The target is the RNA polymerase sigma factor RpoH from Clostridium.

Target sequence: MKNMNETVERIKSYKETLADIKELDFKIQELDGGISRRNENSLGIRLSKSNVVYSEAEEMFERKNELLAQKLEKDIQIKRINNALSILEPEEREIIKNIYINRKRYYIIQDKLNLSYQRIKQLEKQAILKMVKYVLPSW

Starting binder sequence: DEKELRRKVYVLAVLLKYYLSQDSPEAKQQAKIVANELEKAYKEHGHILTEEQKEQAEKLIEEAKNQ

Predicted structure:
């Protein structure tokens, strides 16, 4: 039950997660330009021992790694959802895409599939149950 | 918190795998740095991992040493 709720939340966030990935890419590209410039300027400048001056280049690489880790996690989340969608029956997949990802009203998918509301809800539940083990991370 | 510590190890493993897939001198240097951090976190917190997770972490660390 808690796993089904988490699965639903990840599916509902699909478009936001895609947008987050693009935003993280933009931020990483901005840092790459700055890192290249600073690597040229930071050649040979380093204090040793306990008084090490915090390098701007090291700070930018650490920040890039933070952004990259966030992006990679979201990339995997999207791949997991896509894989989970791929194992559904066609009607189940259309229901999940329309209701959860595209947030359409139920009458739209009822008309498209020529199914009752009750049948749509039944297929929806069956689809989520199939998707749980693929959507949630193993770590 | 064990879940958060497991996630920290996982994030380092994902990052290491990414850098190992790159063919630049910069990526190789970052792979060594990340591998050292992963090995440290694994040594401190590896007991919270499953055997499969331990094998994945060890394989990535060894790959970084052999590049």
């Amino acid at each position: 039950m808690k796993n089904m709720n988490e699965t639903v939340e990840r599916i509902k966030s699909y478009k936001e997660t895609l947008a987050d990935i693009k935003e993280l890419d933009f931020k990483i590209q901005e840092l790459d330009g700055g890192i290249s410039r600073r690597n040229e300027n930071s050649l040979g400048i380093r204090l040793s021992k306990s008084n090490v001056v915090y390098s701007e280049a090291e700070e930018m690489f650490e920040r890039k790694n933070e952004l990259l880790a966030q992006k990679l996690e979201k990339d995997i989340q999207i791949k997991r959802i896509n894989n989970a969608l791929s194992i559904l029956e066609p009607e189940e997949r259309e229901i999940i895409k329309n209701i959860y990802i595209n947030r359409k009203r139920y009458y739209i998918i009822q008309d498209k599939l020529n199914l009752s509301y009750q049948r749509i809800k039944q297929l929806e539940k069956q689809a989520i149950l199939k998707m749980v083990k693929y959507v949630l991370p193993s770590w | 918190d064990e879940k958060e510590l497991r996630r920290k190890v996982y994030v380092l493993a994902v990052l290491l795998k990414y850098y190992l897939s790159q063919d630049s001198p910069e990526a190789k240097q970052q792979a060594k740095i990340v591998a050292n951090e992963l090995e440290k976190a694994y040594k401190e917190h590896g007991h919270i991992l499953t055997e499969e997770q331990k094998e994945q972490a060890e394989k990535l660390i060894e790959e970084a040493k052999n590049q």

All structures and changes in binding described here come from computation, not measurement.

Round 1: What does swapping glutamate 2 to aspartate, in the binder's first helix, do?

Result: Predicted binding is essentially unchanged. Neither residue keeps in contact with the target, so shortening the side chain probably matters little. The starting design remains the parent, the best so far and the basis for the next swap.

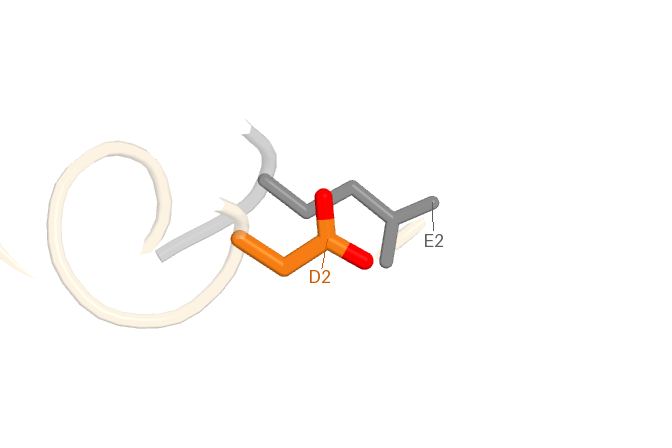
Glutamate 2 to aspartate, with the old side chain gray and the new one orange; target residues, blue in these close-ups, are too distant to appear. Here and below, any dashes link polar atoms that lie close in one sampled model; the text counts only contacts that most of the models share.

Round 2: What about valine 14 to isoleucine, further along that helix?

Result: This is a far better predicted binder. Valine rests against the target's Leu72 and Ile76; isoleucine keeps both and also reaches Glu73. Its extra carbon probably fills out this largely hydrophobic patch while preserving valine's branched shape. The variant becomes the parent.

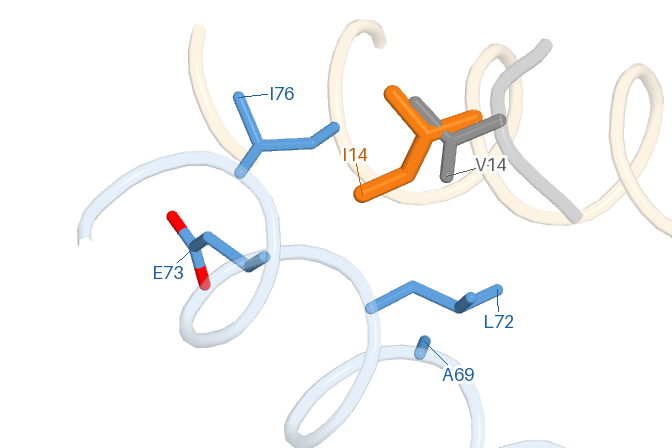
Valine 14 to isoleucine, beside target Ala69, Leu72, Glu73 and Ile76.

Round 3: How do lysine 3 to serine in the first helix and valine 34 to glutamine in the second fare together?

Result: The predicted effect is neutral, and the parent stays. Position 3 has no lasting target contact before or after, and position 34 only grazes the target's Asn65 with either side chain.

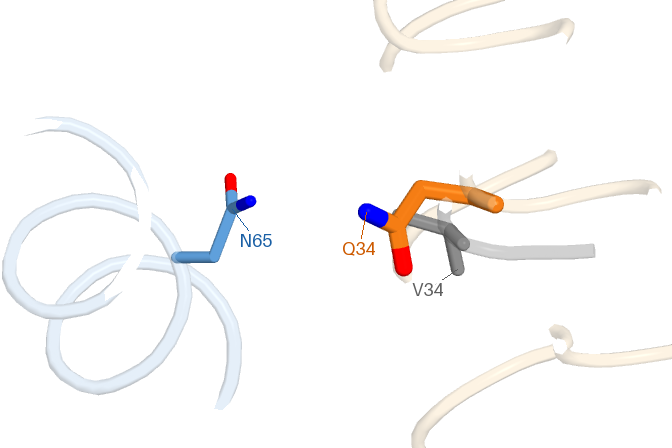
Valine 34 to glutamine, near target Asn65.

Round 4: What follows from arginine 6 to tyrosine, in the first helix?

Result: The variant is expected to be a weaker binder and is dropped. Arginine only brushes the target's Trp139, whereas tyrosine lies against it, and the binder's Ala13 gains contact with it too. Pairing aromatic rings is often favorable, so these contacts do not explain the loss.

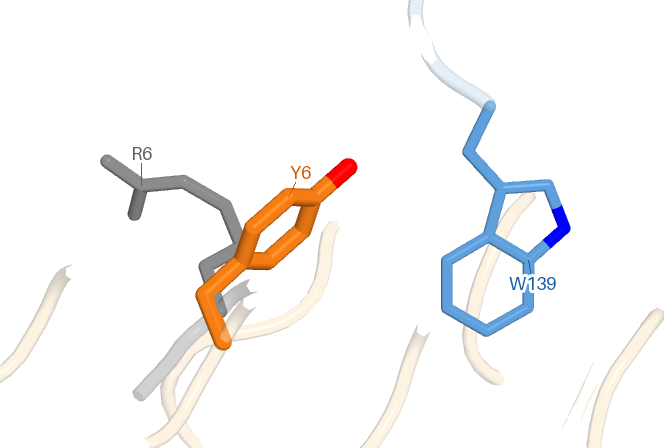
Arginine 6 to tyrosine, beside target Trp139.

Round 5: What happens with glutamate 37 to lysine in the second helix and glutamine 56 to glutamate in the third?

Result: The predicted effect is positive, and both swaps enter the parent. Position 37, previously without a stable contact, now forms a salt bridge with the target's Glu62. Position 56 keeps its hydrogen bond to target Trp139 and also nestles against it, as does the binder's Ala13. Facing an acid with a base makes chemical sense, but neither swap can be credited alone.

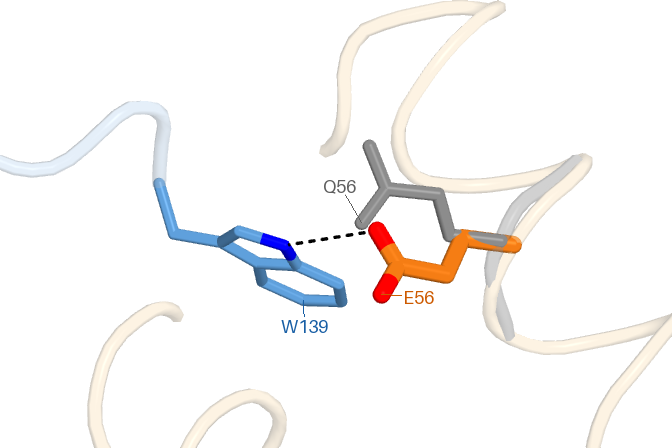
Glutamine 56 to glutamate, beside target Trp139.

Round 6: How does glutamine 30 to asparagine, in the second helix, turn out?

Result: It is a poorer predicted binder and is set aside. Glutamine touches the target's Phe61 and hydrogen-bonds to Asn65. Asparagine, one carbon shorter, keeps the first contact but apparently cannot reach for the second. The binder's Tyr19 also loses its packing against Asn65, although its Ile33 now meets Phe61.

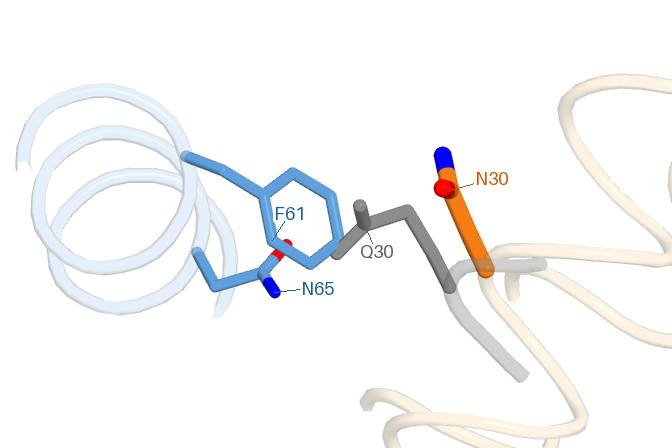
Glutamine 30 to asparagine, with target Phe61 and Asn65.

Round 7: What if tyrosine 10 to serine, in the first helix, accompanies glutamine 30 to asparagine?

Result: A much weaker binder is expected, so the parent stands. Position 30 again loses its hydrogen bond. Serine still touches the target's Trp139 but offers far less surface than a ring. Binder Arg6 parts from Trp139, Ile14 from target Ile76 and Tyr19 from its packing with Asn65, while Leu15 gains target Ala69. The drop exceeds that of round 6, suggesting that Tyr10 supports the interface.

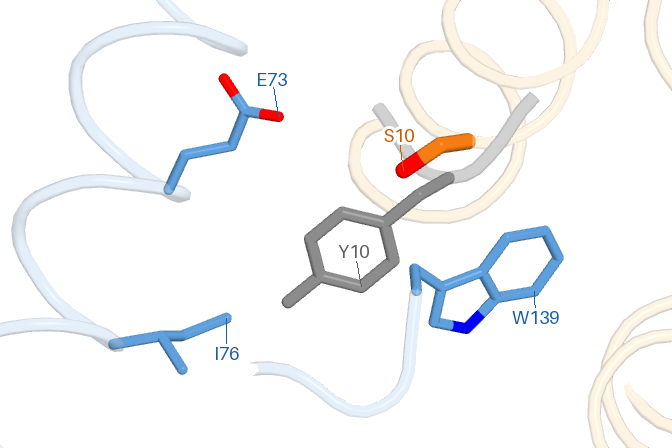
Tyrosine 10 to serine, with target Glu73, Ile76 and Trp139.

Round 8: What comes of leucine 15 to phenylalanine, in the first helix?

Result: The predicted effect is strongly negative, and the swap is discarded. Leucine sits against the target's Asn65 and Leu68. The variant cannot be placed reliably on the target, so its contacts are unknown; the rigid ring may be too bulky for this spot.

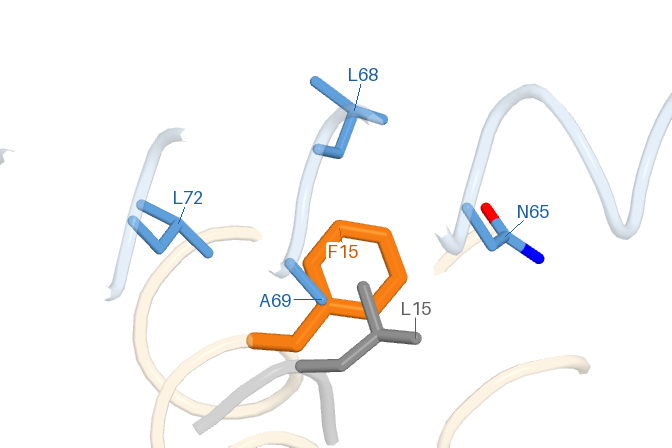
Leucine 15 to phenylalanine, among target Asn65, Leu68, Ala69 and Leu72.

Round 9: What does glutamate 56 to phenylalanine do in the third helix?

Result: Predicted binding stays about level, and Glu56 is retained. Phenylalanine keeps the packing against target Trp139 but cannot make the hydrogen bond, and the binder's Arg6 and Ala13 lose touch with that tryptophan. The ring may compensate, or the bond may contribute little.

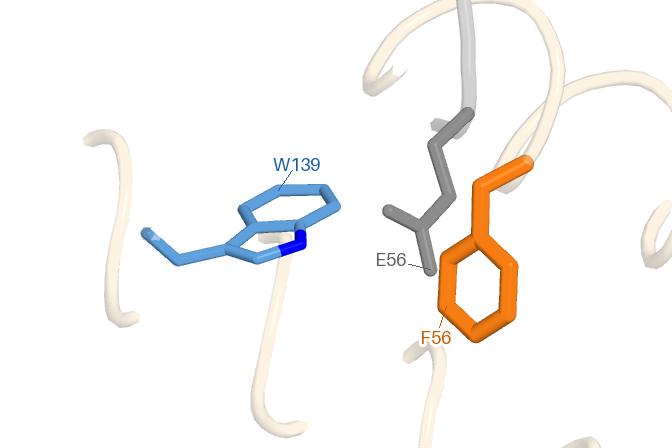
Glutamate 56 to phenylalanine, beside target Trp139.

Round 10: How about valine 9 to glutamine in the first helix with glutamine 53 to alanine in the third?

Result: The pair yields a better predicted binder, which becomes the parent. Both positions still touch the target's Trp139. Position 53 gives up a hydrogen bond to the backbone of target Ser138, and binder Glu56 loses its bond to Trp139. In exchange, the binder's Tyr10, Val11 and Leu15 gain contacts with target Pro137, Glu73 and Ala69, respectively. The first helix may be settling more snugly, though which swap is responsible is unresolved.

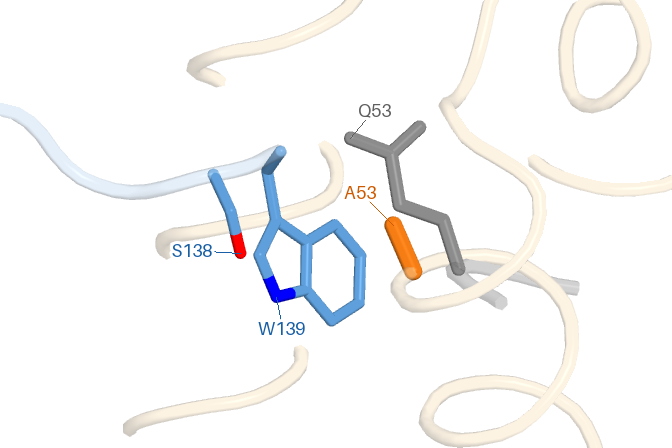
Glutamine 53 to alanine, with target Ser138 and Trp139.

Round 11: What is the effect of glutamine 30 to leucine, in the second helix?

Result: It is negative in the prediction, and the parent is kept. Leucine leans on the target's Phe61 but cannot hydrogen-bond to Asn65. The binder's Glu26 loses contact with Phe61, and its Tyr19 shifts its packing from Asn65 to target Leu68. As with asparagine, the missing hydrogen bond is a plausible cause.

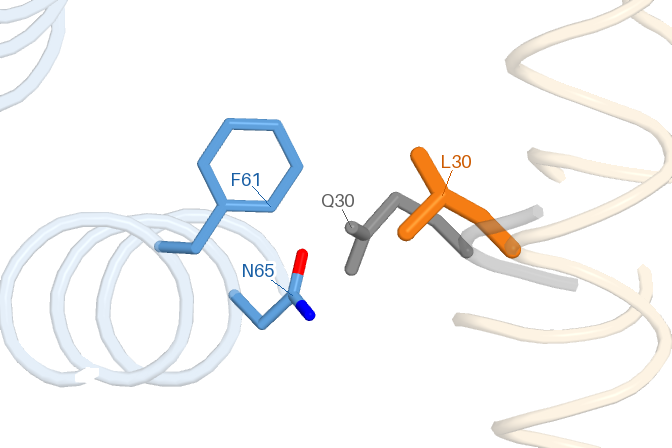
Glutamine 30 to leucine, with target Phe61 and Asn65.

Round 12: Where do isoleucine 14 to phenylalanine in the first helix and lysine 37 to asparagine in the second lead?

Result: This is a far poorer predicted binder and goes no further. No dependable bound arrangement emerges. The ring might crowd the target's Leu72, Glu73 and Ile76, where isoleucine fits, and neutral asparagine cannot replace the salt bridge to target Glu62. Either could contribute.

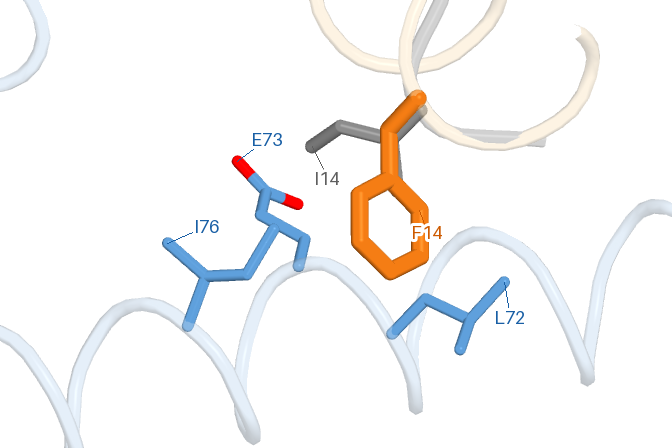
Isoleucine 14 to phenylalanine, laid onto the parent's pose beside target Leu72, Glu73 and Ile76.

Round 13: What about isoleucine 14 to valine in the first helix plus alanine 53 to glutamate in the third?

Result: The variant is expected to be a much weaker binder, and neither swap is kept. Valine holds the target's Leu72 and Ile76 but loses Glu73, reversing round 2. Glutamate still touches target Trp139. Binder Tyr10 trades target Pro137 for Glu73, while Arg6 loses Trp139 and Val11 loses target Ala69. Round 2 makes valine a likely contributor, but glutamate's share is unknown.

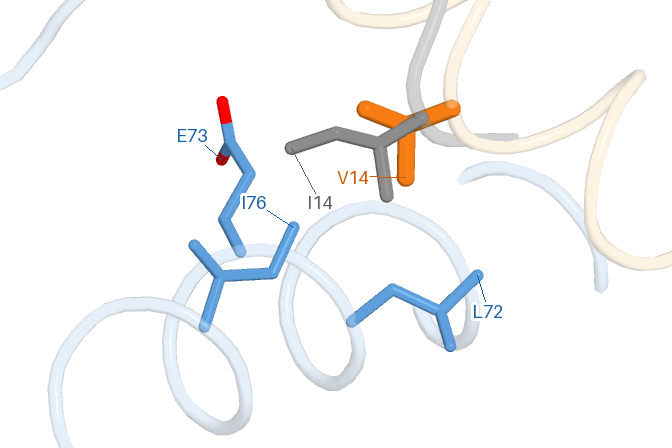
Isoleucine 14 to valine, beside target Leu72, Glu73 and Ile76.

Round 14: How do leucine 15 to isoleucine in the first helix and alanine 57 to threonine in the third perform?

Result: Their predicted effect is large and negative, leaving the parent in place. Leucine spans the target's Asn65, Leu68 and Ala69; isoleucine, branching nearer the backbone, keeps only Ala69. Threonine loses alanine's contact with target Trp139. Binder Arg6 and Gln9 also leave Trp139 and Tyr10 leaves target Pro137, although Tyr19 gains Leu68. Both sites seem to fit less well, so the blame cannot be assigned.

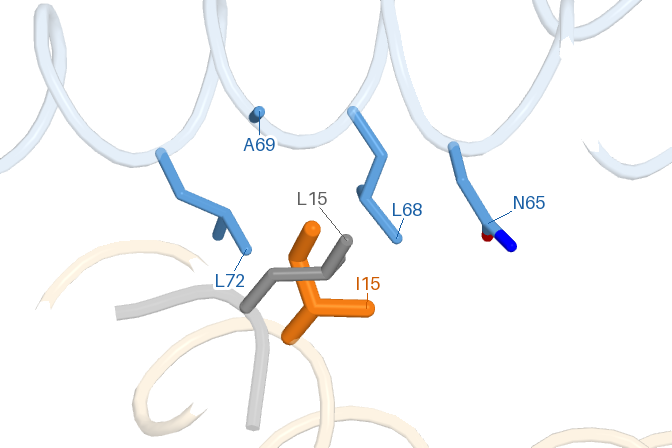
Leucine 15 to isoleucine, among target Asn65, Leu68, Ala69 and Leu72.

Round 15: What happens when leucine 15 to phenylalanine is paired with glutamate 56 to aspartate, in the first and third helices?

Result: A far poorer predicted binder emerges and is not carried forward. Its position on the target is too uncertain to show what becomes of the parent's contacts with target Asn65, Leu68, Ala69 and Trp139. Phenylalanine alone behaved similarly in round 8, so it may suffice to explain this.

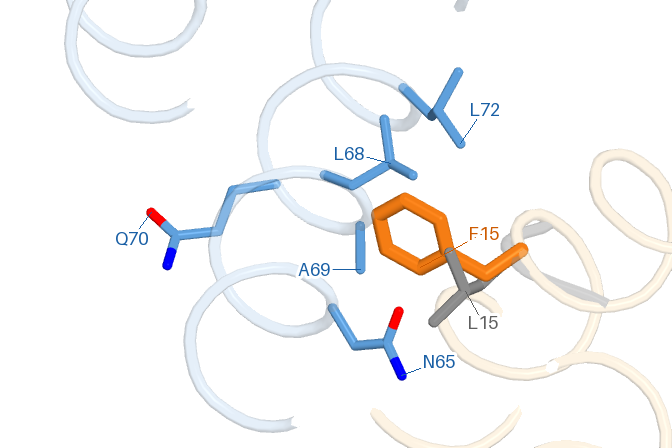
Leucine 15 to phenylalanine, laid onto the parent's pose among target Asn65, Leu68, Ala69, Gln70 and Leu72.

Round 16: What does threonine 50 to asparagine do in the loop before the binder's third helix?

Result: The swap is expected to give a weaker binder and is not adopted. Both residues hydrogen-bond to the backbone of target Ser138, so the cause may lie nearby. Binder Gln9 and Ala13 lose target Trp139 and Tyr10 loses Pro137, while Arg7 gains packing with target Glu73 and Trp139, and Tyr19 with Leu68. These mixed shifts leave the reason uncertain.

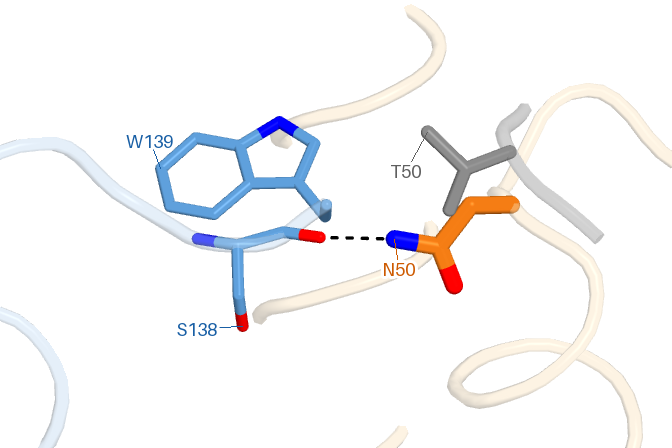
Threonine 50 to asparagine, with target Ser138 and Trp139.

The best design overall comes from round 10 and is a far better predicted binder than the start. It carries valine 9 to glutamine, valine 14 to isoleucine, glutamate 37 to lysine, glutamine 53 to alanine and glutamine 56 to glutamate.

Final binder sequence: DEKELRRKQYVLAILLKYYLSQDSPEAKQQAKIVANKLEKAYKEHGHILTEEAKEEAEKLIEEAKNQ

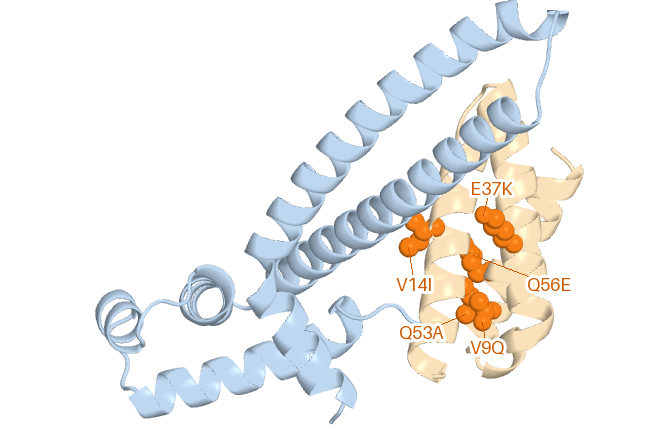
The final complex, with the target pale blue, the binder pale orange and side chains that differ from the start as orange spheres.

What does this target want from a binder?

The predictions favor medium-sized aliphatic side chains against the target helix running from Asn65 to Ile76: isoleucine at binder position 14 and leucine at 15, flanked by Val11 and Tyr18. Every variant with phenylalanine at 14 or 15 fares much worse, as do those returning 14 to valine or changing 15 to isoleucine, though most of these carry a second swap.

Around the target's Trp139, the predictions favor a ring at binder position 10 and threonine at 50. Small alanines at 13, 53 and 57 line this site in the best design, and position 56 tolerates glutamate or phenylalanine. Extra contact with the tryptophan is not enough in itself, and tyrosine at 6 is best avoided.

Among the polar contacts, the predictions favor glutamine at binder position 30, long enough to hydrogen-bond to target Asn65, over asparagine or leucine. The best design also sets binder Lys3, Arg7 and Lys37 against target Glu6, Glu73 and Glu62, respectively, although none of these modelled salt bridges is tested in isolation.